# Nanobody variants against a Novispirillum itersonii proteophosphoglycan

Target, proteophosphoglycan from Novispirillum itersonii: MTQQTDTGVVPSGQGSGSLEGGEAAAFSRLVRTECGDLGLSIDRDGQWFYQNSPIRRIGLVRLFASVLSRDSDGQHWMTTPIEHGTVRVEDVAFVGVGLEITGNGRDRVVTVRTNLDDTVTLGPDHPLRVVERDADGHPALYVPVRKGLEARLNRPVAYDLMVLALDAEDPHPEGVDEMMIGFWSGGQYFCLGTVSDGTDGGGGQ

Starting nanobody, numbered sequentially like the target: DVQLVESGGGLVQPGGSLRLSCAASESIFSSHAMAWYRQGPGEQRELVAVIINPRFQVYADSVKGRFTISRDNAKNMVYLLMSNLRPEDTAVYYCNREDEEPWGQGTQVTVSS

This is the structural model for those sequences.
């Protein structure tokens, strides 16, 4: 925080001398002392809001997302040369809304498309993370996108990946339990769960 | 139905400056982000800059360091100060809000030697 606010770019128009006194300086001082909540939020479905008003223009949302990041404590920040402030995020910044699948077996490539048209290939750089959820009984699937930001795969995409895992009959990597289901993508095997033989009745719902 | 009227465009030489203005027909509520867009010849309309509050602005990479967006809520105005203009900045410039309001007529900026 401290060093980035001190390196704040003087207003970026090359003729910015007209801004060096008065309003811009006062405003910079106020923002630095209140480098907090920007009034922006992202709900569980990936909808952006500014102070309870939905942001409907996709171009604005994409521009905001281009300066968004998530730190190691899970806090979301927007960072510009001049400003640094927090964004409230209910779950994740992105929602996975599409899949493209090419190839088979160990050569398969699974690519996720987000609601903001980022694309990421599941693999070592974008590993799938499976989280068991008790609220609905369905697993939640997450993938890192960029700058610490994650996408949660929506239900249709998550369902399609579960179907892939059940149907693919991919060769298991060495040392993986044969009862596990999963699939290869980008040279990496992703395990989505296990096939129960009836002794584990909790997960099949 | 907010009407947004852009003005301040014109013909300018490369390296020059212009200040665009955007007037709203009704109060711009504090719950609205305001933005400038542009549409060059044969191009799709693209976002140039957005201002969330008086202090927080985000710029497209193509204009960072050259353009400054600002707002004056008392006058119900949004501005775009463009400096060090280049021929590729030639476009019709529009202002709008974060919601899906209709586009205004825009203001033409032409950068040519």

All structures and effects on binding are computed predictions, and none has been measured.

## CDR2 and its CDR1 neighbours

Under P54Y, R55Y and F56H, the interface is predicted to become weaker than in the starting design, which remains the template. Binder Phe56 lies against target Leu38, Met78, Thr80 and Glu83, whereas Pro54 and Arg55 contribute little contact. A smaller, polar histidine may cover this patch poorly, but the variant cannot be placed reliably enough to tell.

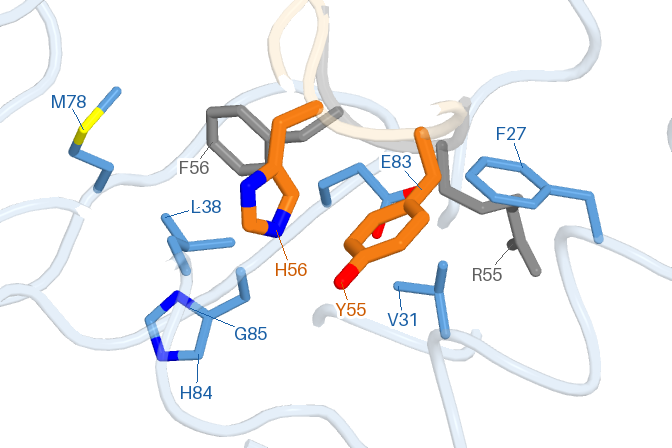
R55Y and F56H overlaid on the earlier pose near target Leu38, Met78 and Glu83, with old side chains gray, new ones orange and target residues blue. These views use one predicted model apiece and draw its polar contacts as dashes; the description keeps to bonds found in a majority of the models.

The S30D, V50N and R55F variant is probably a far looser binder in the model, and is discarded. Binder Ser30 and Arg55 only graze the target, but Val50 rests on target Leu60 and Phe64. Burying a polar amide there is a plausible cost, although this pose is also uncertain.

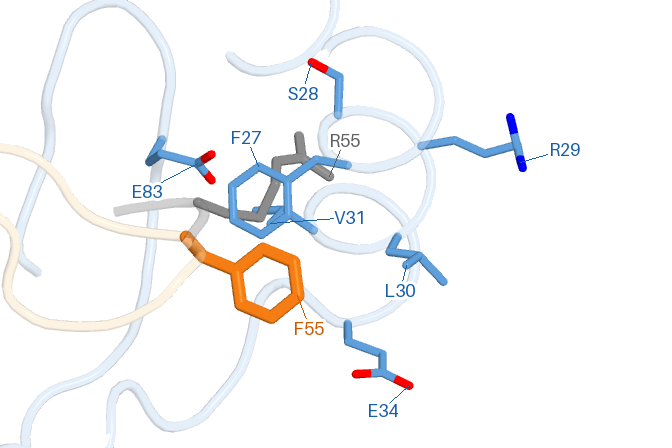
R55F overlaid on the earlier pose near target Phe27, Val31 and Glu83.

S31R with I52L may render the binder more potent in the model, and this variant becomes the template. Binder Leu52 keeps isoleucine's contacts with target Leu40, Tyr50 and Phe64, including a backbone hydrogen bond with Tyr50. Arg31 stays peripheral, while binder Ala33 newly meets target Tyr50. Leucine's branching may fit this hydrophobic pocket better.

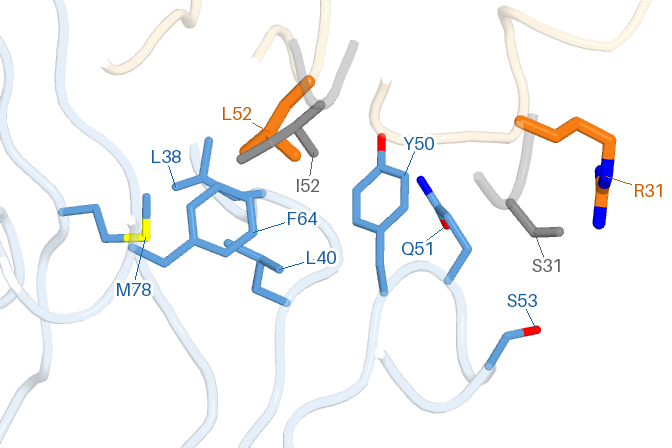
I52L and S31R beside target Leu40, Tyr50, Gln51 and Phe64.

## CDR3 and the adjoining contacts

With H32V and E101K, the modelled interface weakens, so neither is kept. Binder position 32 still only brushes target Tyr50. Lys101 forms a backbone hydrogen bond with target Arg57, but binder Asn96 loses that arginine and Glu98 loses its main-chain bond to target Arg56. Added positive charge may be unwelcome beside these arginines.

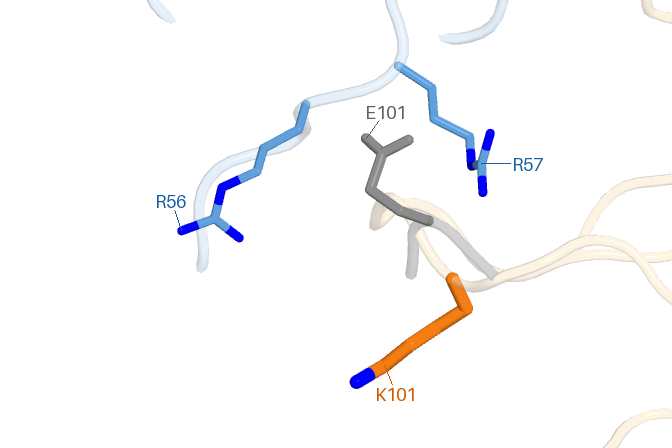
E101K beside target Arg56 and Arg57.

L52I with P102A probably loosens predicted binding, and the template stands. Restoring binder Ile52 gives up the contact with target Leu40, consistent with a preference for leucine. However, Ala102 accompanies the loss of CDR3 contacts with target Ile55 and Arg57, so either mutation could be responsible.

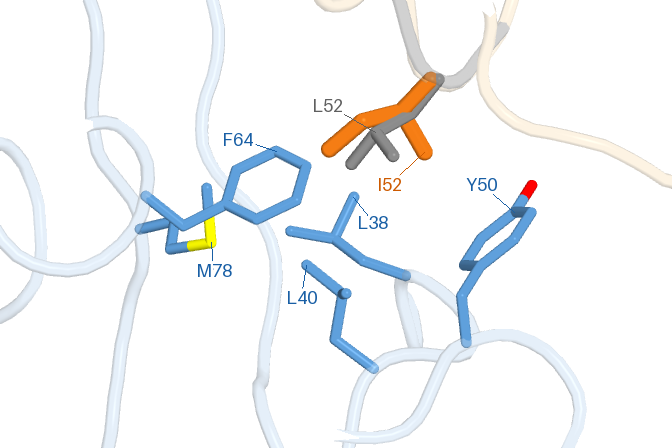
L52I among target Leu38, Leu40, Tyr50 and Phe64.

F56Y and D99N may lower the computed potency, and are dropped. Binder Tyr56 retains the ring's packing and adds hydrogen bonds to the backbone of target Met78 and Thr79, while Asn99 gains a backbone bond with target Arg57. These gains do not explain the result; desolvating the hydroxyl or removing a negative charge might outweigh them.

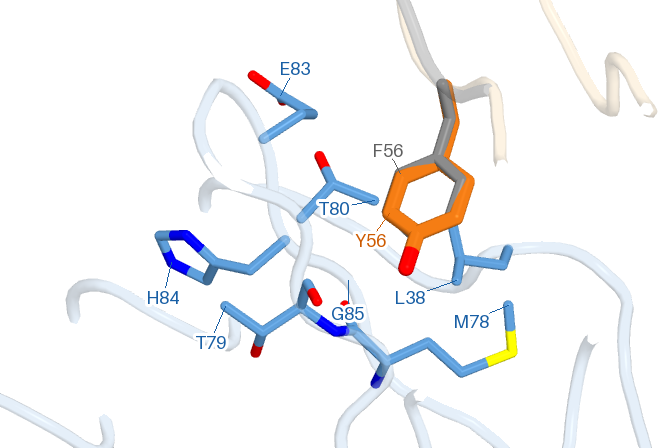
F56Y beside target Leu38, Met78, Thr79 and Glu83.

Under R31G and E98D, the interface is expected to strengthen, and both enter the template. In CDR3, Asp98 still packs against target Ile55 and extends its main-chain bonding from Arg56 to Arg57. Gly31 remains marginal, and binder Ala33 trades target Tyr50 for Phe64. The shorter acid may let the backbones align better, though glycine's share is unknown.

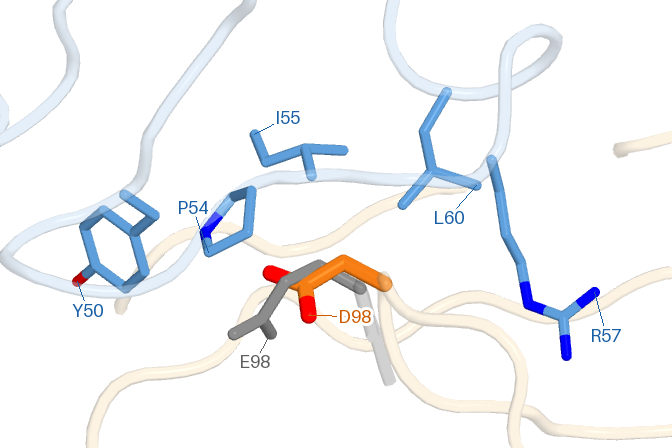
E98D near target Pro54, Ile55 and Arg57.

The H32N and D98E variant is predicted to bind far more loosely, and is set aside. Binder Glu98 lies against target Leu60, forfeiting the Ile55 contact and the main-chain bonds, while binder Asn96 and Arg97 release target Arg57. This supports aspartate at 98. Yet earlier templates made those Ile55 and Arg56 contacts with glutamate, so context, including the peripheral Asn32, may matter.

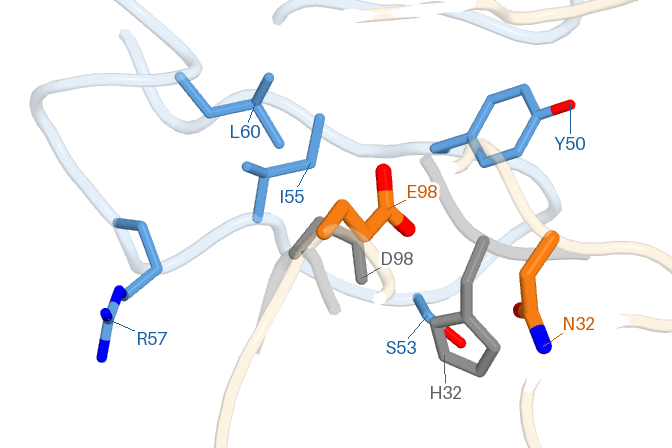
D98E and H32N near target Tyr50, Ile55, Arg57 and Leu60.

Y59E, D98N and E100Y may leave the binder far less potent in the model, so the template is unchanged. Binder Asn98 keeps a backbone bond with target Arg57 but loses Ile55 and Arg56. Tyr100 also leaves target Arg56 for a backbone bond with Arg57, and Glu59 hardly reaches target Leu63. Removing both acids from beside the arginines is a likely cost.

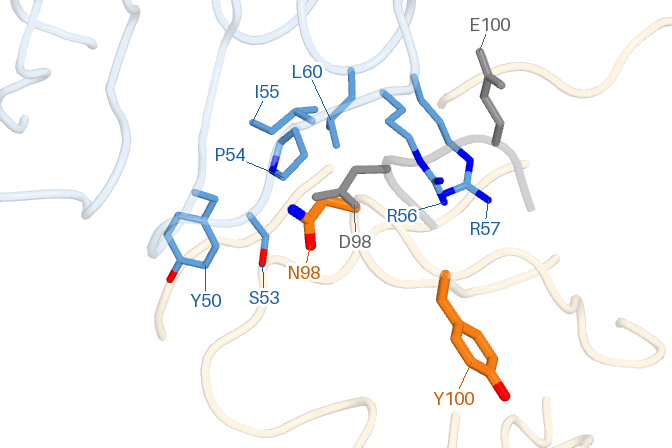
D98N and E100Y near target Ile55, Arg56 and Arg57.

## The helical face and surrounding loops

With V50L and V58M, the computed interface becomes weaker, and both are rejected. Binder Leu50 retains target Leu60, Leu63 and Phe64, but the pose shifts, and Met58 and Ala33 lose target Phe64. The compact, β-branched valines may sit better against this helix than longer side chains.

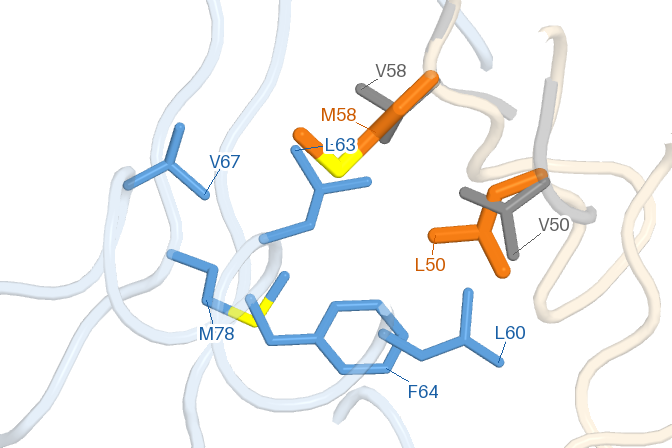
V50L and V58M against target Leu60, Leu63, Phe64 and Val67, with the old binder overlaid on the new pose.

V50I with E100D is probably indistinguishable from the template in predicted binding, and is not adopted. Binder Ile50 meets the same helix residues as valine, suggesting that a slightly larger β-branched side chain is tolerated. Asp100 adds a salt bridge with target Arg56, without a net benefit for the pair.

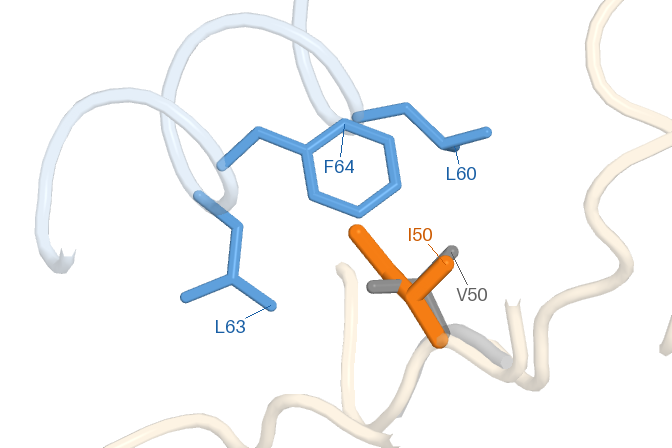
V50I against target Leu60, Leu63 and Phe64.

G31A, N96R and D99N may reduce the modelled potency, and none is retained. Binder Ala31 stays marginal and Asn99 preserves its backbone bond with target Arg57. Arg96, however, brings positive charge close to that arginine, and binder Asp98 loses its bond there. Repulsion, compounded by a missing acid, is a reasonable inference.

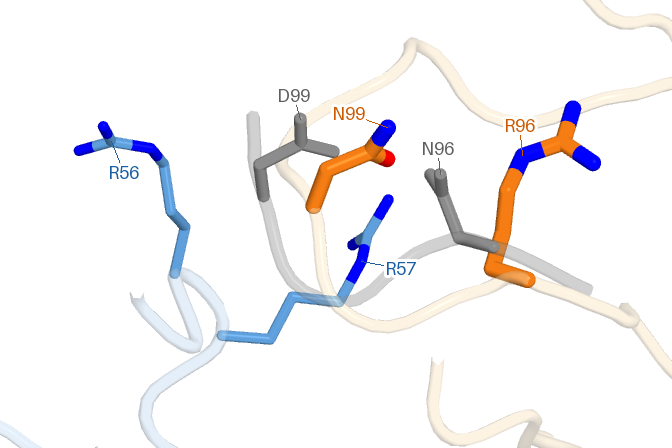
N96R and D99N beside target Arg56 and Arg57.

Under A33I, R55G and E101D, the interface is predicted to grow stronger, making this variant the template. In CDR1, Ile33 spans target Tyr50 and Phe64, where alanine reached only Phe64. Gly55 makes no lasting contact, and Asp101 keeps the backbone bond with target Arg57. Binder Asn53 gains a backbone bond with target Tyr50, and Phe56 adds target Cys35 and His84, although CDR3 sheds contacts with target Ile55 and Arg57. Fuller hydrophobic packing may explain the gain, but no mutation is isolated.

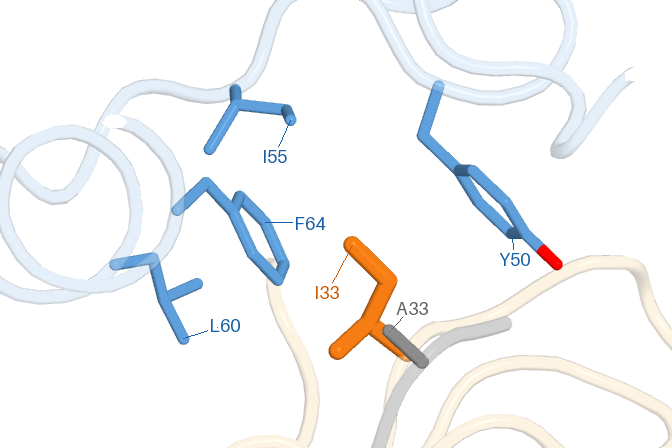
A33I near target Tyr50, Leu60 and Phe64, with the old binder overlaid on the new pose.

The N96R and D99A variant probably binds more loosely in the model, and is not carried forward. Binder Ala99 maintains the backbone bond with target Arg57, while Arg96 again crowds it with like charge. Both Arg96 variants also remove Asp99, so repulsion and loss of the acid cannot be separated.

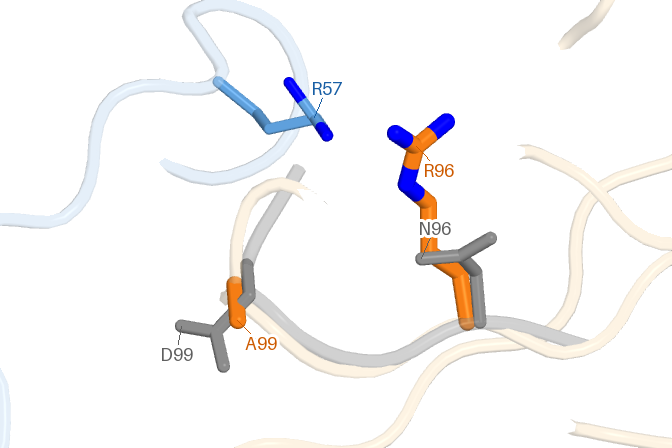
N96R and D99A beside target Arg57.

F56Y with R97P may render the binder less potent by prediction, leaving the template in place. Binder Tyr56 bonds to the backbone of target Met78 but loses Thr80. Pro97 just touches target Leu60 and may constrain CDR3. Neither tyrosine variant improves on phenylalanine, although each carries a second mutation.

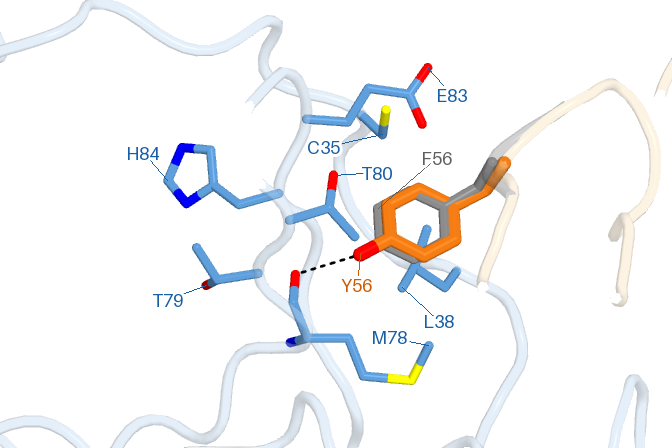
F56Y among target Cys35, Met78, Thr80 and His84.

## The complete interface

The best design overall is the template formed by A33I, R55G and E101D: DVQLVESGGGLVQPGGSLRLSCAASESIFSGHIMAWYRQGPGEQRELVAVILNPGFQVYADSVKGRFTISRDNAKNMVYLLMSNLRPEDTAVYYCNRDDEDPWGQGTQVTVSS

It also carries S31G, I52L and E98D relative to the start, and is predicted to bind far better, with a confidently modelled interface.

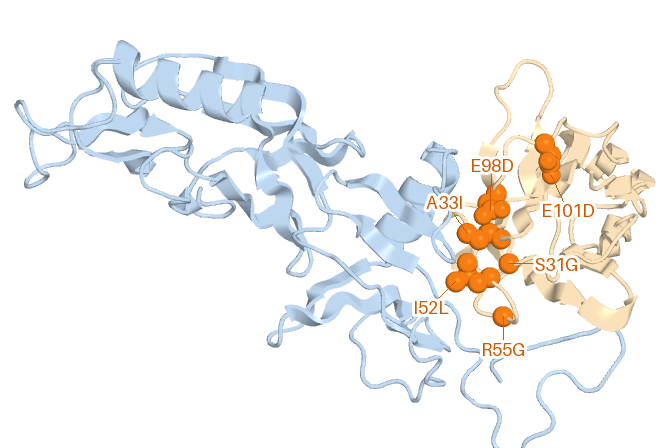
The final complex, with the target pale blue, the binder pale orange and side chains differing from the start as orange spheres.

The predictions favor a hydrophobic core. Binder Ile33 and Leu52 cover target Tyr50 and Phe64, with Leu52 also reaching Leu38 and Leu40. Framework Leu47 and compact β-branched residues at 50 and 58 line the target helix from Leu60 to Val67. Phenylalanine at 56 suits the patch around target Leu38, Met78 and His84, while binder Asn53 and Gln57 add backbone bonds with target Tyr50 and Glu83, respectively.

Beside target Arg56 and Arg57, the predictions favor an acidic CDR3. Binder Asp99 and Asp101 form backbone bonds with Arg57, and framework Trp103 packs against it. Aspartate appears preferable at 98, although it is not among the final design's main contacts. Judging from combined mutations, the features to avoid are positive charge at binder 96 or 101, loss of CDR3 acids, polar groups at 50 or 56, and longer side chains at 50 and 58 together.